Engineer: The target is a PIN domain-containing protein from Alphaproteobacteria.

Target sequence: MRLLLDTHILLWATLATARLSRGERACLDAATEGVTVSAVALWELRLKWSTLHASGERKGPASPQVVAAAVEDIGWPMLPLLPRHAIAPLDPPLDHRDPFDELLLVQAQVEGCRLLTRDARLLGDPLAIGG

Starting nanobody, numbered sequentially: QVQLVESGGGLVQAGGSLRLSCAASGFTNSILFMHWYRQAPGKEREWVAAIDDTGTIKHYADSVKGRFTISRDNAKNTVYLQMNSLKPEDTAVYYCNVVVEEEPDDFTNYWGQGTQVTVSA

Folding the sequences together gives this model.
């Protein structure tokens, strides 16, 4: 099984592995065809990192540079955003229109991956896998 | 009240060493990450090193790998940055960053006031 990580799973898997469930760790261990990280997830982290609460504190937990360095140290390949990912329709379509969720699922569809996530809204998709 | 107290900065010649400390106090939730960042004059703040809550998972920016070592003492809620083989390009204000998760998916970043490190040629 080849895995693609959603942004939340990526954050835990790189920086706080104690936050992964036992099922999520088992999925990562069972990914015999590899684990891939999307550049789209780094972009989402960047947007969260640049966004502030009304108090002036950052909303995001980490800069994308931290996560990118961790991915390199672990040795997981980075999947770029390619024209075929931007063009391909998602089948089945998502009920909600979160562009990051949609794009990650399209990348999983195009690249032949399962998307590891804990988001209940995504777990109804046949490509989504939970821990 | 949450406080981050940084120490250990100063002036050092190239090739020298410094050890930075950041003591964290007043936190009611478990600290998720502790990081070091730095900001050189006229540049954006950049990430330097990160350590997880267990103290075992550590990551470094390419520019400092092999020269800097991050560590933490969870009993004291203190993070350290051992900086060896210092170069003039390491000159910056170094900031301690602490991240907590207040509620699920609700993170707060705390920053120290920074400590100046100056490396002379």

Analyst: Every structure and binding outcome here is computed rather than measured.

Engineer: Would I regret ordering the nanobody with D52W, H59N and N109S?

Analyst: Probably; predicted binding is far worse. Originally, His59 in CDR2 hydrogen-bonds to target Asp73 and the Thr14 backbone, Asn109 in CDR3 bonds to target Gly60's backbone, and Asp52 grazes target Leu15. The variant has no reliable bound structure, so no single mutation can be blamed. The starting design remains the incumbent.

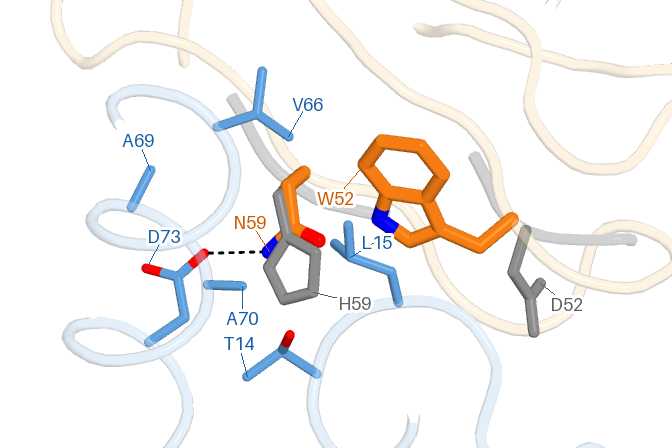
Binder mutations H59N and D52W near target Thr14, Leu15 and Asp73, with old side chains gray, new ones orange and target residues blue. Throughout, dashed lines are the polar contacts of just the one model drawn; the text counts only contacts that most of the models share.

Engineer: Does L32I with N97L and F107G gain or lose affinity?

Analyst: It loses predicted affinity. In CDR1, Ile32 keeps leucine's contact with target Arg19 but misses Trp12. Gly107 retains a backbone bond to target His53, but has no ring to cover Trp12 and Pro61. Position 97 hardly engages either way. Lost hydrophobic packing may outweigh binder Thr108's new bond to His53.

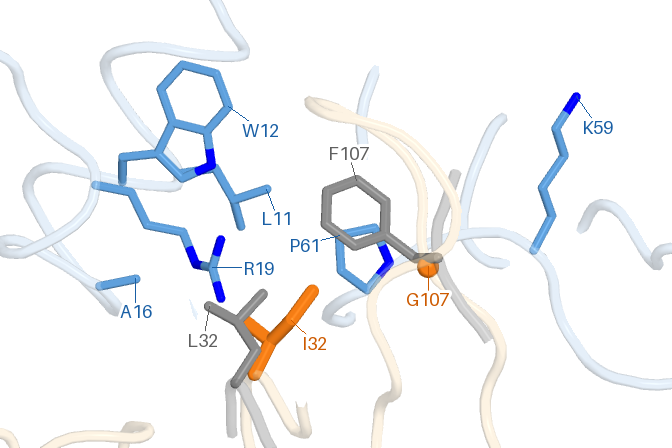
F107G and L32I near target Trp12, Arg19 and Pro61.

Engineer: Should L32M, H59F and D105T together be avoided?

Analyst: Yes, modelled binding drops sharply. Met32 preserves leucine's contacts. Phe59 lies against the target but cannot make histidine's hydrogen bonds to Thr14 and Asp73, while Thr105 in CDR3 touches target His8 without aspartate's bond. These sites seem to need polar partners as well as shape.

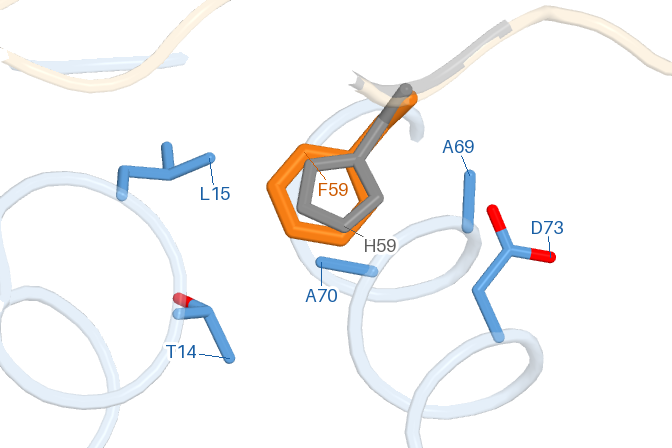
H59F near target Thr14, Leu15, Ala70 and Asp73.

Engineer: Does L32W with N109I outperform the incumbent?

Analyst: No, it is predicted to underperform. Trp32 adds contact with target Ala16. Ile109 still meets target Trp49, but lacks the amide that bonded to Gly60. CDR2 gains some contacts and loses others, including His59's bond to target Thr14. The missing backbone bonds may be the cost.

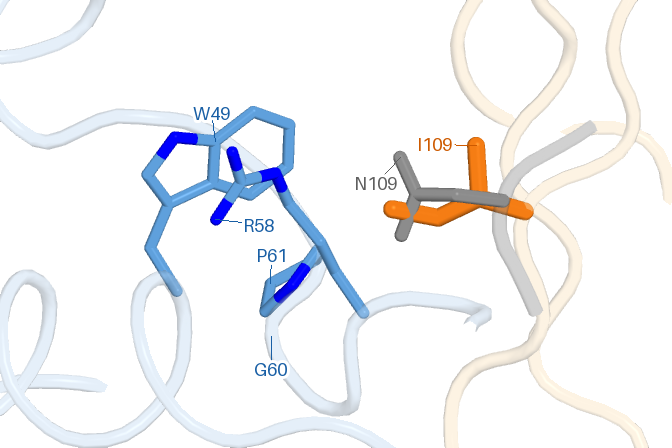
N109I near target Trp49 and Gly60.

Engineer: Is binding enhanced by L32V, V99I and E101A?

Analyst: No, it is diminished in the prediction. The shorter Val32 scarcely reaches target Trp12 and Arg19, and Ala101 gives up glutamate's salt bridge to Arg19. Ile99 rests on target Pro61 as valine does. A weaker hold on Arg19 from both CDR1 and CDR3 is a plausible cause.

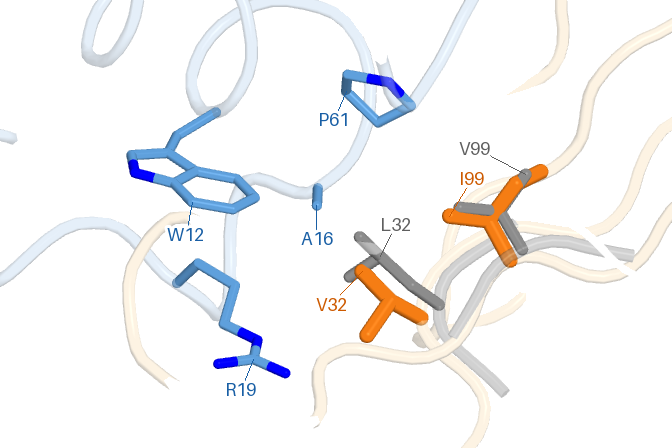
L32V and V99I near target Trp12, Arg19 and Pro61.

Engineer: Your verdict on D106V: tighter, looser or the same?

Analyst: About the same, as modelled. Asp106 in CDR3 only brushes target His53, and valine makes no lasting contact, so there is apparently little to lose. The incumbent stays.

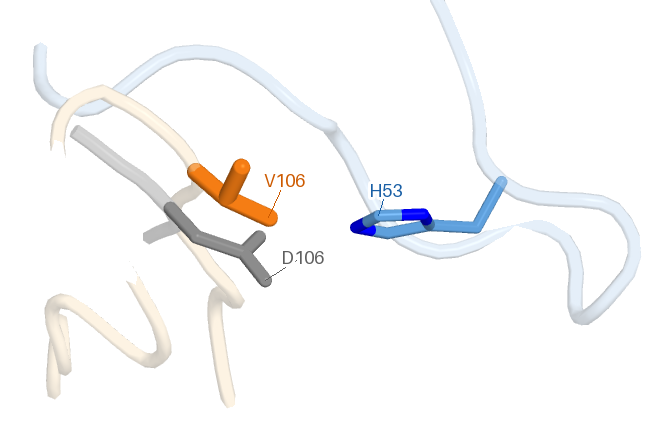
D106V near target His53.

Engineer: Would I regret ordering F33L with N109F?

Analyst: Probably; predicted binding gets worse. Phe33 in CDR1 spans target Leu11, Leu15, Ala16 and Pro61, whereas the smaller leucine reaches only Leu15. Phe109 spreads across the target loop around Gly60 but forfeits asparagine's hydrogen bond. Either loss could be responsible.

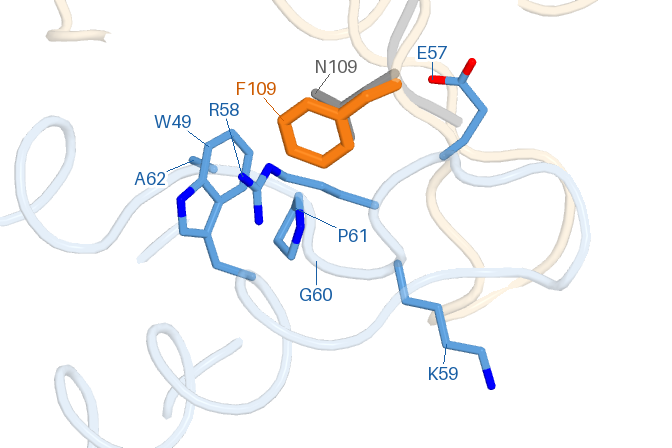
N109F near target Trp49, Arg58, Gly60 and Pro61.

Engineer: Does V99I with D105G gain or lose affinity?

Analyst: It is expected to lose affinity. Ile99 again keeps its contact with target Pro61. Gly105 cannot make aspartate's bond to target His8, and binder Phe107 loses its backbone bond to His53. Glycine may loosen CDR3, though V99I could also contribute.

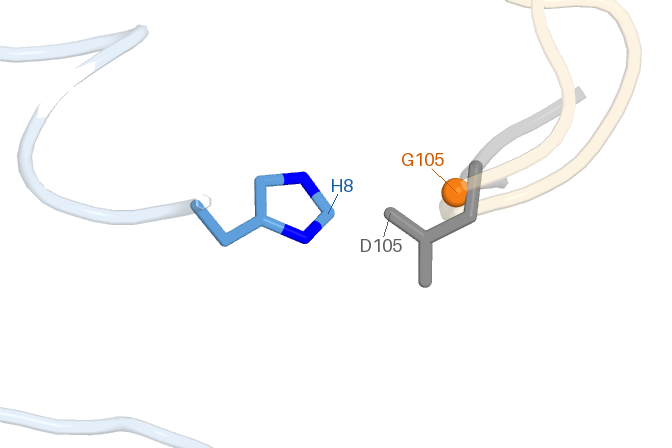
D105G near target His8.

Engineer: Should F33Y with N97I be avoided?

Analyst: Not necessarily; the pair is predicted to be neutral. Tyr33 keeps target Leu15 and bonds to the Pro61 backbone, but loses Leu11 and Ala16. Ile97 gives up a faint touch on target Trp49, while binder Asp52 gains a bond to Thr17. Gains and losses may cancel, and neither mutation is kept.

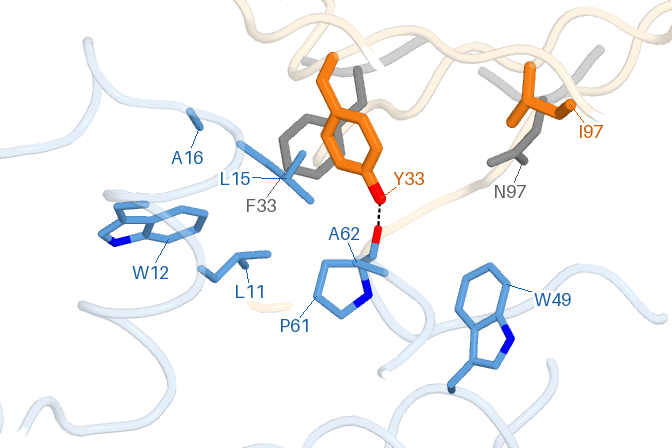
F33Y and N97I near target Leu15, Trp49 and Pro61.

Engineer: Does the H35R, I57P and F107N variant outperform the incumbent?

Analyst: No, it is predicted to fall far short. The original residues meet target Val66, Thr17 and the Trp12/Pro61 surface, respectively. No dependable complex emerges for the variant, so contacts cannot explain it. Burying a charge, constraining CDR2 with proline or removing an aromatic ring could each hurt.

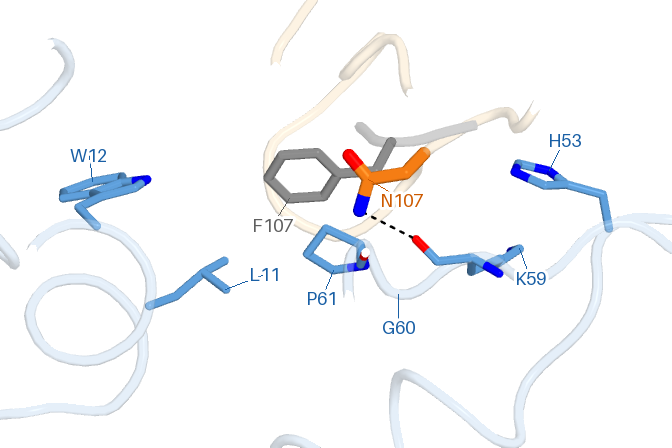
F107N near target Trp12, His53 and Pro61.

Engineer: Is binding enhanced by I31Y with I57L?

Analyst: Yes, predicted binding is enhanced. Position 31 in CDR1 makes no stable contact before or after. Leu57 keeps target Thr17 and also reaches Thr14, perhaps because its branch lies farther from the backbone. Binder Asp52 settles against target Leu15, and Asn109 adds a bond to Arg58's backbone. The credit is shared, and both mutations enter the new incumbent.

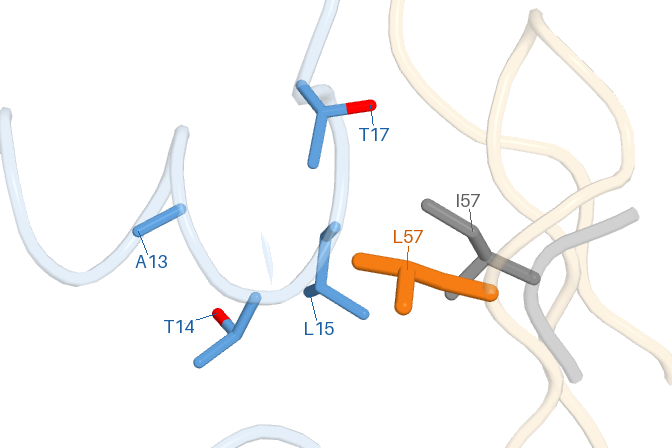
I57L near target Thr14 and Thr17.

Engineer: Your verdict on N109Q: tighter, looser or the same?

Analyst: Tighter, by prediction. Asparagine bonds to the backbone of target Arg58 and Gly60. Glutamine instead reaches the backbone of Trp49 and Lys59, packs along Trp49, Arg58 and Lys59, and pairs its own backbone with Arg58's. Nearby, binder Phe107 gains a bond to Gly60 and Thr108 to His53, although some packing elsewhere is lost. A longer side chain that keeps the amide seems to suit this loop. N109Q is carried forward.

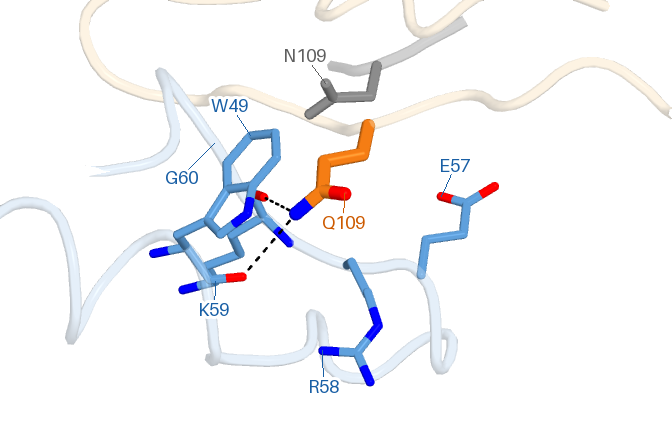
N109Q near target Trp49, Arg58 and Lys59.

Engineer: Would I regret ordering F33Y alone on this incumbent?

Analyst: Probably; modelled binding gets worse. Phenylalanine here touches target Leu11 and Ala16, and tyrosine adds Trp12 and Leu15. That extra contact does not explain a loss, but the hydroxyl finds no hydrogen-bond partner on the target and may be costly to bury.

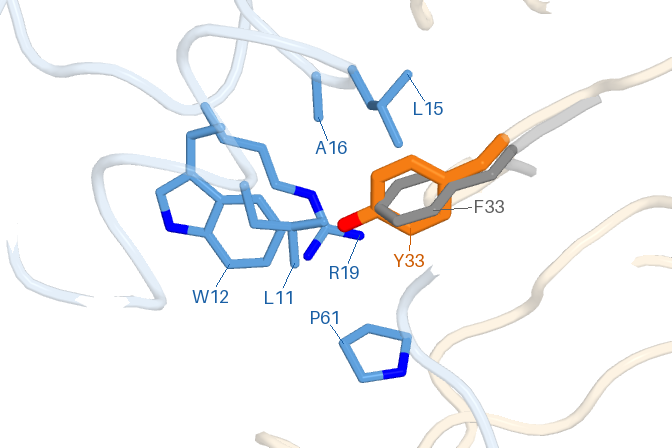
F33Y near target Leu11, Trp12, Leu15 and Ala16.

Engineer: Does F33Y with D106V gain or lose affinity?

Analyst: It loses predicted affinity. Tyr33 trades target Leu11 for Leu15, again without a hydrogen bond, and position 106 still only skims His53. Binder Val99 loses target Trp49, and Phe107 loses its bond to Gly60, though Gln109 gains one there. Given the previous round, tyrosine is the likelier cause.

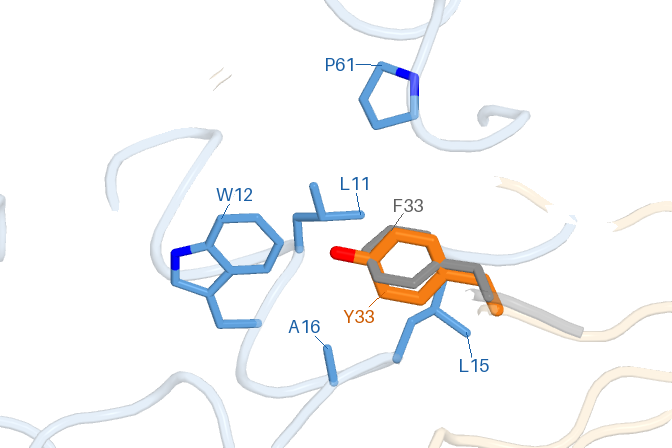
F33Y near target Leu11, Leu15 and Ala16.

Engineer: Should F33Y, E102R and P104E together be avoided?

Analyst: No, they boost predicted binding, and all three join the incumbent. Tyr33 keeps target Leu11 and Ala16, adds Leu15, and now hydrogen-bonds to Arg19. Position 102 remains out of contact, Glu104 just approaches target His8, and binder Phe107 loses its Gly60 bond. Since F33Y alone is unfavorable, the CDR3 pair matters despite touching so little. It may alter loop shape or charge so that the hydroxyl finds a partner.

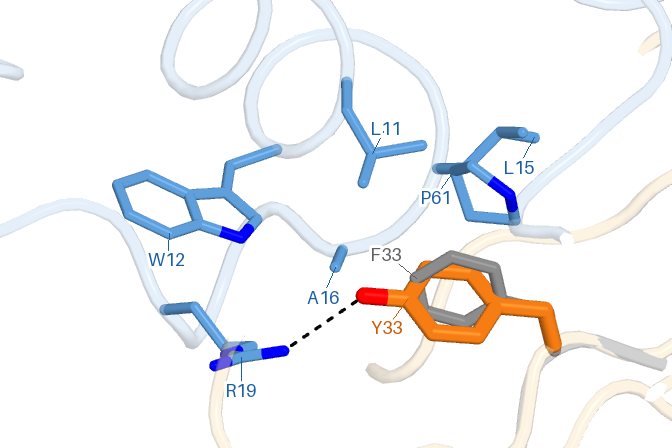
F33Y near target Leu11, Leu15, Ala16 and Arg19.

Engineer: Does K58F with T108L outperform the incumbent?

Analyst: No, it is predicted to bind far worse. Position 58 in CDR2 is only marginally in touch with target Asp73 either way, though a positive charge near that acid disappears. Leu108 still meets target His53 and Glu57 but lacks threonine's hydroxyl to bond with His53. Binder Tyr33 also loses its bond to Arg19, and His35 and Asp53 lose hold of target Leu15, suggesting a wider disturbance.

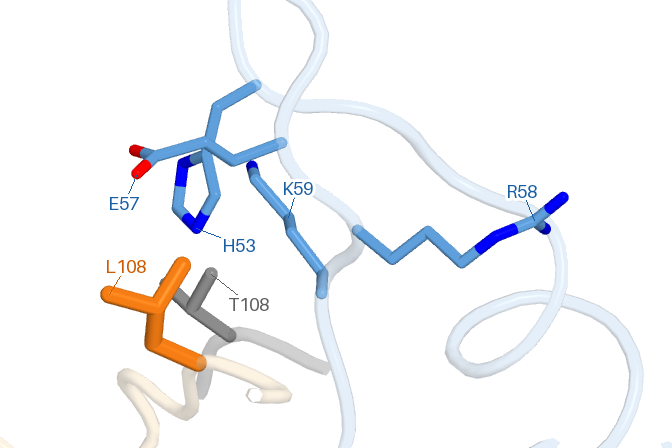
T108L near target His53 and Glu57.

Engineer: Which design is best overall?

Analyst: The one carrying I31Y, F33Y, I57L, E102R, P104E and N109Q. It is predicted to bind far better than the start, with a confidently modelled interface.

Final sequence: QVQLVESGGGLVQAGGSLRLSCAASGFTNSYLYMHWYRQAPGKEREWVAAIDDTGTLKHYADSVKGRFTISRDNAKNTVYLQMNSLKPEDTAVYYCNVVVEREEDDFTQYWGQGTQVTVSA

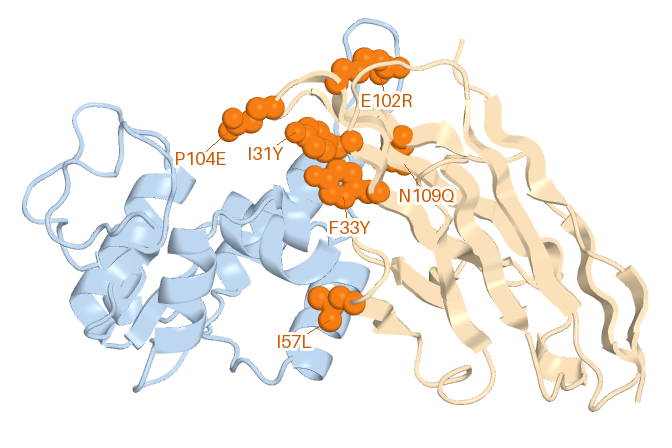
The whole final complex, with the target pale blue, the binder pale orange and side chains that differ from the start as orange spheres.

Engineer: What does this target want from a binder?

Analyst: The predictions favor hydrophobic packing secured by well-placed hydrogen bonds. Around target Leu11, Leu15 and Pro61, they favor aromatic rings at binder positions 33 and 107, with tyrosine at 33 favored only alongside Arg102 and Glu104. Target Arg19 takes a salt bridge from Glu101 and, in the final model, packing from Tyr31.

Target Thr14 to Ala18 meets CDR2 through hydrogen bonds from Asp52, Asp53 and His59 and packing from Leu57. Target Asp73 pairs with His59 and framework Lys65, while framework Trp47 covers the neighboring helix surface. In CDR3, the predictions favor Asp105 for target His8, Thr108 for His53 and, most clearly, glutamine at 109 for the backbone of Trp49 and Lys59.

They disfavor shrinking the aromatic rings, removing the salt bridge, or putting nonpolar side chains at 59, 108 or 109, although that evidence comes from combined mutations. Position 106 appears tolerant, and added contact alone is no guarantee of better predicted binding.